# Designing a minibinder for a DUF2007 domain-containing protein

The target is a DUF2007 domain-containing protein from a Chloroflexota bacterium.

Target sequence: MPGWQPLYVFYDAAVATLAQSFLEAYGIPVFLRQEGVARAMGLYMGPLAHATLLVPEDRWHDAVDLMVQFLRGYDAPVGTWADRD

Starting binder sequence: SPARAIEIFQKTVERMAATYGEDSVASLYEALDELVEMYDAGKSEDEIMEAVPKAFQKAHRVLNRLIAEQKAREKKQGNHN

Predicted complex (target, then binder):
């Protein structure tokens, strides 16, 4: 909402909740917004539920540094950085 | 606070166990026990909060492995289709 900025969009809800817990353990408030996936017939059959991780804008820079550290634990992409606009 | 950080880690491990099975996260329960032992022994807040990131790094490695194993099983099934 006001003062919260999207940080990262995860392809996997399990990874998203681990990232949320990681940031919260370092004292960064987190809101995890699961993207609703409207099923079109046959086109969106995948089970992936994208999850957007949001942080307070005044903690955003610290959260980026922590997220970079978190992402180094994965060999393949688990999501994408959110748009800063 | 140390107690809150340990609680967050415990809930994290429980969610992973629910998804991947208790045996898959045995090493994370060991890490949780270590944090609880530090807390019960009266270790300082600073000592416990220094150990929490290490526990989460272990959770990183376990989750990465479990995701890779799941993808490998899916590839095996997909090869017959």
């Amino acid at each position: 909402m006001p003062g919260w900025q999207p940080l990262y969009v995860f392809y996997d809800a399990a990874v998203a909740t681990l990232a949320q817990s990681f940031l919260e353990a370092y004292g960064i408030p987190v809101f995890l917004r699961q993207e609703g996936v409207a099923r079109a017939m046959g086109l969106y059959m995948g089970p992936l539920a994208h999850a957007t991780l949001l942080v307070p804008e005044d903690r955003w820079h610290d959260a980026v540094d922590l997220m970079v550290q978190f992402l180094r634990g994965y060999d393949a992409p688990v999501g994408t950085w959110a748009d800063r606009d | 606070s140390p107690a809150r950080a340990i609680e967050i880690f415990q809930k994290t491990v429980e969610r992973m166990a629910a998804t991947y099975g208790e045996d898959s996260v045995a090493s994370l329960y060991e890490a949780l026990d270590e944090l609880v032992e530090m807390y019960d022994a009266g270790k300082s807040e600073d000592e416990i909060m220094e150990a929490v990131p290490k526990a989460f790094q272990k959770a990183h490695r376990v989750l990465n492995r479990l995701i890779a194993e799941q993808k490998a099983r899916e590839k095996k099934q997909g090869n017959h289709n």

All structures here, and all verdicts on whether a change strengthens, weakens or maintains binding, are computed rather than measured.

## Binder helix 3 and the target helices

What does A59R, in the binder's third helix, do to the starting design?

It gives a poorer predicted binder than the parent, meaning the best design so far. Binder Ala59 only grazes target Leu18, and with arginine there the complex cannot be modelled reliably. A long, charged side chain probably fits badly beside this hydrophobic residue.

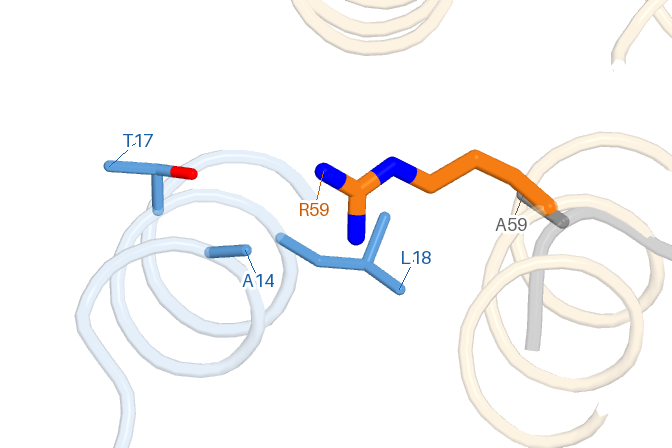
A59R is overlaid on the parent's pose, with the old side chain gray, the new one orange, and target Ala14, Thr17 and Leu18 blue. Here and below, any dashes link polar atoms that lie close in one sampled model; the text goes by what most predictions agree on, which may be fewer bonds.

How does A59V fare at the same position?

This variant is also a poorer predicted binder, so Ala59 stays. Alanine's light contact with target Leu18 again gives way to an uncertain placement of the binder. Valine is uncharged and hydrophobic, which suggests that size matters here, although its branched side chain also suits a helix less well.

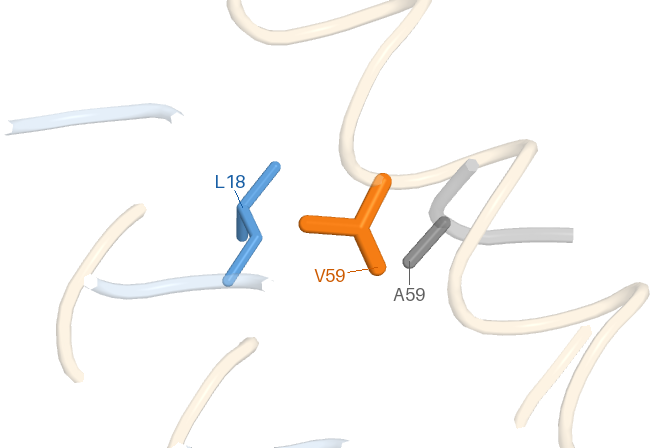
A59V is shown beside target Leu18.

What happens with Y20D+P53F+F56M, which spans binder helices 1 and 3?

The result is a poorer predicted binder, and none of the replacements is kept. In the parent, binder Tyr20 brushes target Ala14, binder Pro53 rests on target Tyr26, and binder Phe56 lies against target Leu18, Ser21, Phe22 and Ala25. The variant has no dependable bound model. Losing the broad aromatic surface of Phe56 is a plausible cause, but the three effects cannot be separated.

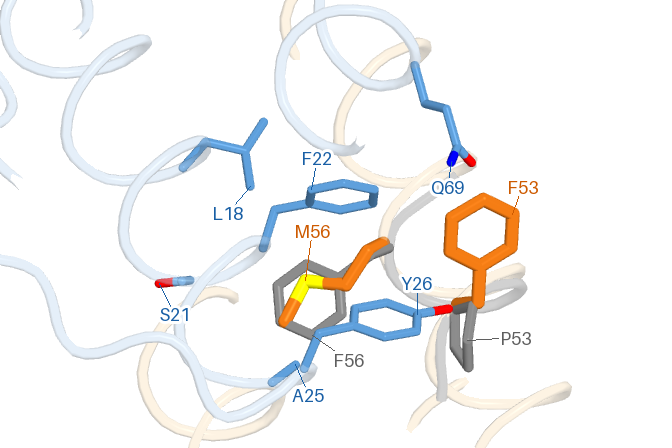
P53F+F56M is shown with target Leu18, Ser21, Phe22, Ala25, Tyr26 and Gln69.

Where does Q57L, also in helix 3, leave the design?

Predicted binding is about the same, and the parent is retained. Binder Gln57 just reaches target Gln69, whereas leucine just reaches target Gly73. Neither engages the target much, so the extra hydrophobic surface seems to have little to cover.

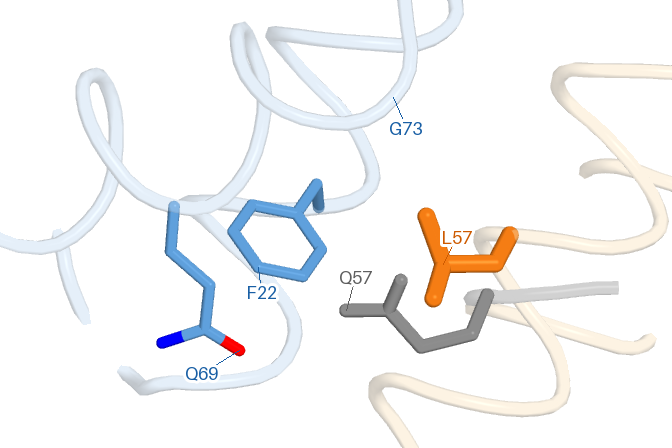
Q57L is shown near target Phe22, Gln69 and Gly73.

## Along the target helix from Ala14 to Tyr26

What is the effect of T12H in binder helix 1?

The variant is a much better predicted binder and becomes the parent. Binder Thr12 touches target Ser21 and forms a hydrogen bond with it. Histidine preserves both interactions and also reaches target Thr17 and Leu18. Its ring appears well suited to this partly polar patch, offering a flat packing surface together with nitrogens that can hydrogen-bond.

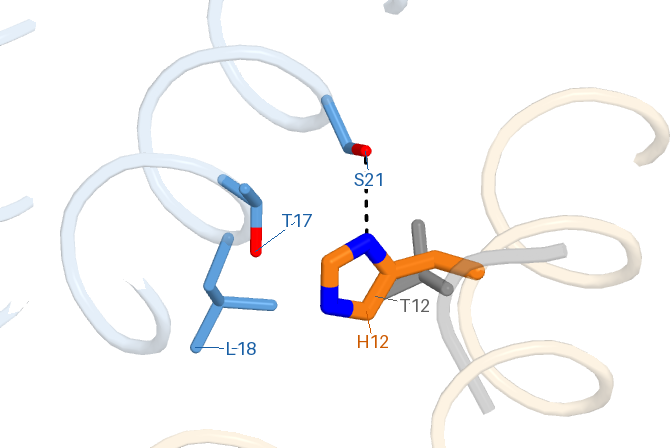
T12H is shown with target Thr17, Leu18 and Ser21.

With His12 in place, how does A5R in helix 1 compare?

It makes a much poorer predicted binder and is dropped. Binder Ala5 sits against target Ala25, while the arginine variant finds no reliable position on the target. Two facing alanines let helices approach closely, and arginine may be too bulky for that spacing.

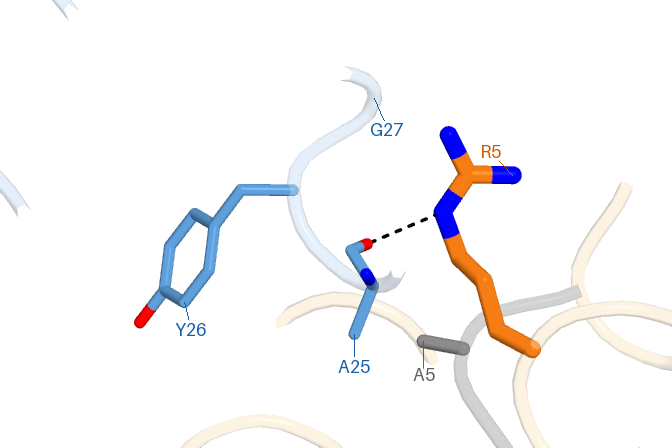
A5R is shown near target Ala25, Tyr26 and Gly27.

What follows from L63N in helix 3?

A much poorer predicted binder results, so Leu63 remains. This binder leucine covers target Ala14, Val15 and Leu18, and with asparagine the bound arrangement becomes uncertain. The two side chains are fairly similar in size, which points to polarity: an amide buried on this nonpolar patch would give up water without finding side chains to hydrogen-bond with.

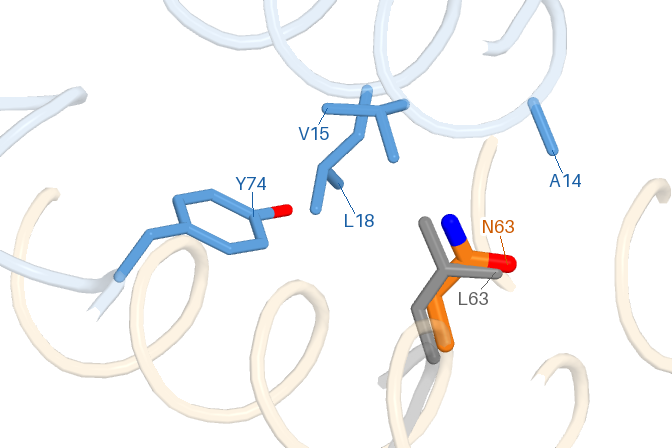
L63N is overlaid on the parent's pose beside target Ala14, Val15, Leu18 and Tyr74.

## Around target Tyr26, Gly73 and Tyr74

How does Q57L behave now that the parent carries His12?

This time it yields a poorer predicted binder, and binder Gln57 is kept. Glutamine and leucine both skim target Gly73, so the contacts do not explain the decline. The same replacement can evidently fare differently in different parents.

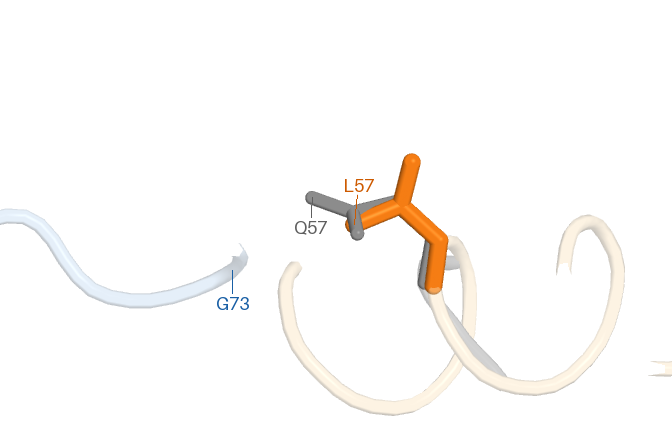
Q57L is shown next to target Gly73.

What comes of E14D+P53M+N64V, with the first replacement in helix 1 and the others in helix 3?

Together they produce a much better predicted binder, and all three are carried forward. Binder position 14 has no lasting contact with the target as either glutamate or aspartate. Binder Pro53 touches target Tyr26 and Gln69; methionine keeps these, adds target Phe22, and makes a backbone hydrogen bond to Tyr26. Binder Asn64 has no consistent partner in this parent, whereas valine lies against target Tyr74.

The gain plausibly comes from placing more hydrophobic surface against the target's aromatic rings, and removing proline may also steady the helix. No single replacement can be given the credit.

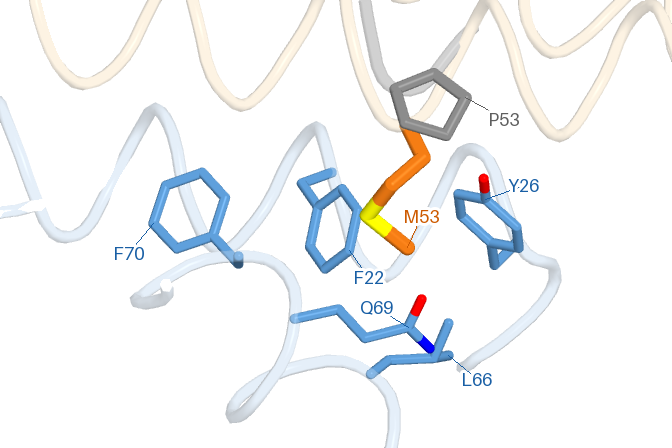
P53M is shown among target Phe22, Tyr26, Leu66, Gln69 and Phe70.

## Opposite target Leu18, Ser21 and Ala25

How does this parent respond to A5F in helix 1?

The variant is a much poorer predicted binder and is set aside. Where binder Ala5 meets target Ala25 in the parent, phenylalanine leaves no trustworthy model of the complex. A charged side chain and an aromatic one both do badly here, so lack of room is the likeliest shared cause.

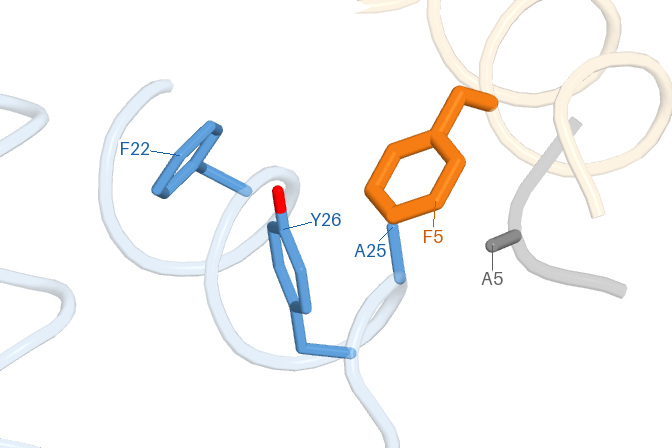
A5F is shown with target Phe22, Ala25 and Tyr26.

What does A59K do in helix 3?

It too gives a much poorer predicted binder, and alanine stays. Binder Ala59 now rests against target Leu18, and the lysine variant cannot be placed with confidence. Arginine, valine and lysine are all larger than alanine, which suggests a space that holds little more than a methyl group.

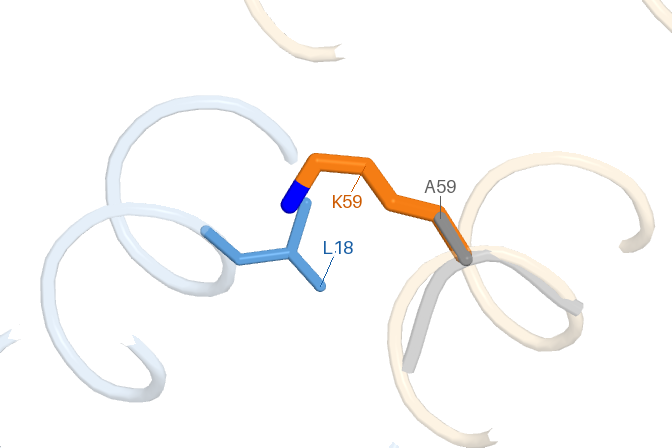
A59K is overlaid on the parent's pose next to target Leu18.

How does H12L in helix 1 turn out?

Leucine makes a poorer predicted binder, so His12 is retained. Binder Leu12 still touches target Leu18 but loses histidine's contacts with target Thr17 and Ser21, including the hydrogen bond. Elsewhere, binder Val52 picks up target Tyr26, and binder His60 gains contact with target Leu18 as binder Ala59 loses it. Hydrophobic bulk alone apparently cannot substitute for histidine's shape and polarity.

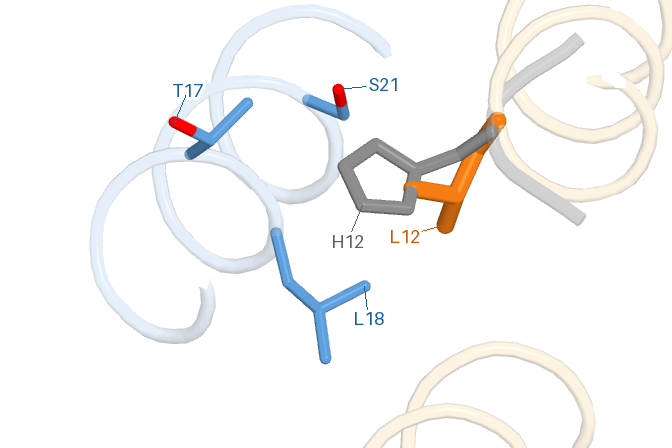
H12L is shown with target Thr17, Leu18 and Ser21.

## Beside target Tyr74

What is the result of V64A in helix 3?

The variant is a comparable predicted binder, and the parent keeps Val64. Alanine still touches target Tyr74, which lies in a loop. Binder Gln57 and Arg61 also gain contact with target Gly73, with Arg61 hydrogen-bonding to its backbone. Either valine's extra bulk matters little, or these new contacts make up for it.

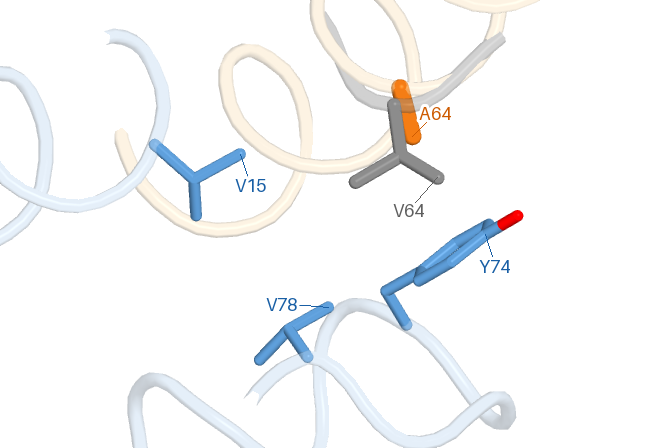
V64A is shown near target Val15, Tyr74 and Val78.

What about R61Q, a turn earlier in the same helix?

Predicted binding is essentially unchanged, and Arg61 stays. Binder arginine and glutamine both lean on target Tyr74, and the glutamine variant adds a backbone hydrogen bond to it. The positive charge therefore seems dispensable in this parent.

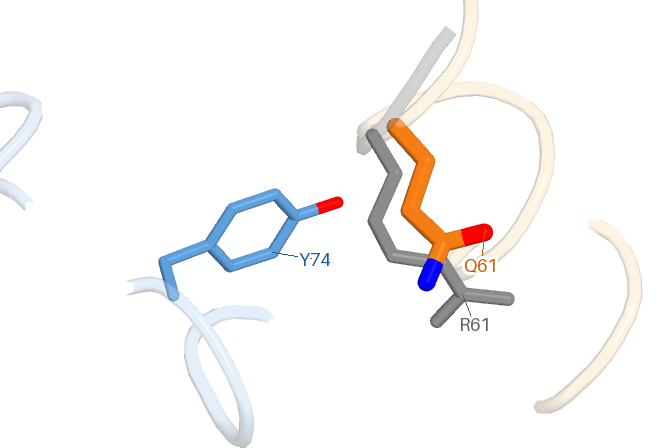
R61Q is shown beside target Tyr74.

## From target Thr17 across to Phe70

How does R15M in helix 1 affect the design?

It is neither a better nor a poorer predicted binder, and it is not adopted. Binder Arg15 has no persistent target contact, and methionine only brushes target Thr17. The position is probably too peripheral for a hydrophobic side chain to add much.

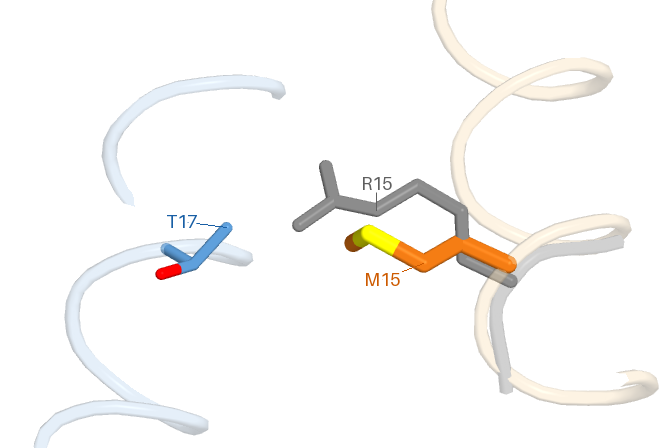
R15M is shown near target Thr17.

What happens when F56V is made in helix 3?

The design becomes a much poorer predicted binder, so Phe56 is kept. The binder's ring spans target Leu18, Ser21, Phe22 and Ala25, whereas the valine variant has no convincing bound arrangement. Valine is hydrophobic but probably too short to fill this space. That fits the earlier variant containing F56M, and here position 56 is tested alone.

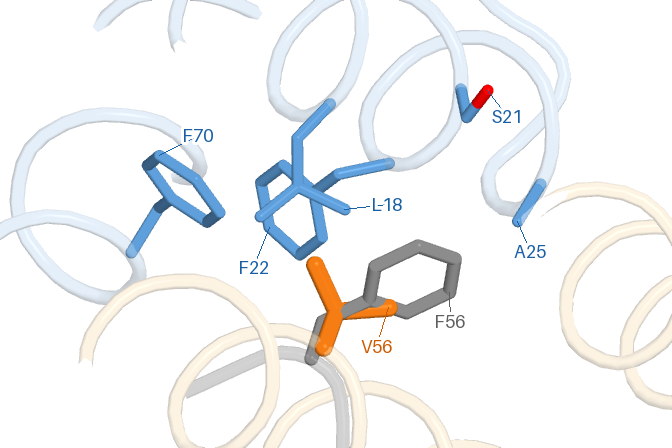
F56V is overlaid on the parent's pose with target Leu18, Ser21, Phe22, Ala25 and Phe70.

How does R15K in helix 1 compare with the parent?

The two are similar predicted binders, and Arg15 remains. Neither arginine nor lysine at this binder position holds a contact with the target. The charge is also preserved, so the target presumably meets much the same surface.

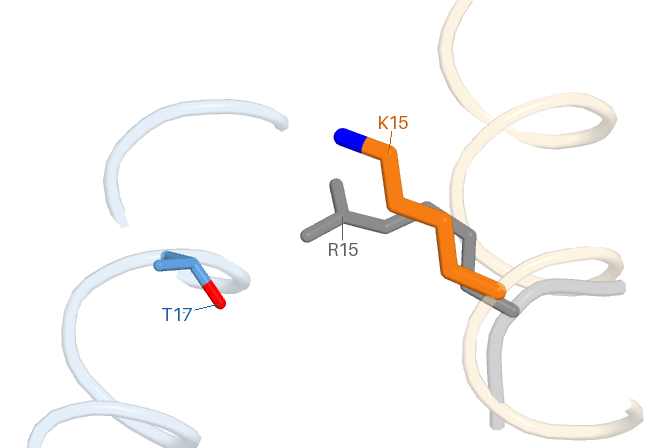
R15K is shown near target Thr17.

What does H60L do in helix 3?

It gives a better predicted binder and is carried forward. Binder His60 touches target Phe70 and Leu71 and hydrogen-bonds to the Phe70 backbone. Leucine gives up that bond and settles against target Phe70 and Tyr74. Nearby, binder Gln57 gains contact with target Phe70 and Gly73, and binder Arg61 forms a hydrogen bond to the Gly73 backbone. A nonpolar side chain seems to suit these aromatic rings, though the neighbors' adjustments may contribute.

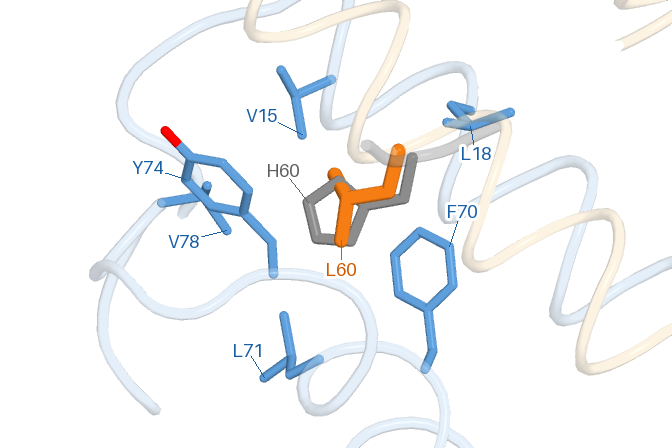
H60L is shown among target Val15, Leu18, Phe70, Leu71, Tyr74 and Val78.

## The whole interface

The best design overall carries T12H+E14D+P53M+H60L+N64V. It is a much better predicted binder than the starting design, and its interface is modelled with confidence.

Its sequence is: SPARAIEIFQKHVDRMAATYGEDSVASLYEALDELVEMYDAGKSEDEIMEAVMKAFQKALRVLVRLIAEQKAREKKQGNHN

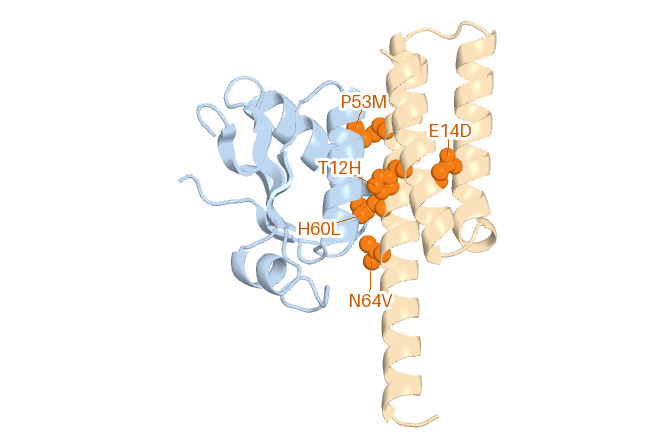
The final complex is shown with the target pale blue, the binder pale orange, and the side chains that differ from the start as orange spheres.

The predictions favor a largely hydrophobic face on binder helix 3. At its center is the large aromatic ring of Phe56, which in this design reaches target Leu18, Ser21, Phe22, Ala25 and Phe70. Binder Leu63 covers target Ala14, Val15 and Leu18, and binder Leu60 meets target Phe70 and Tyr74. Binder Met53, against target Phe22 and Tyr26, and Val64, against target Tyr74, extend this face, although their benefit is seen only as part of a group and alanine does about as well at 64.

On binder helix 1, the preferred residue at 12 is histidine, which combines packing with a hydrogen bond to target Ser21. Binder Ile8 in that helix and Met49 in helix 3 also touch the target, but no variant tests them. Binder Gln57 and Arg61 hydrogen-bond to the target's backbone. Leucine brings no gain at 57, while positions 15 and 61 tolerate the replacements tried.

The predictions favor keeping alanine at binder positions 5 and 59, opposite target Ala25 and Leu18 respectively. They argue against enlarging either one, shrinking Phe56, making Leu63 polar, or trading His12 for a purely hydrophobic side chain.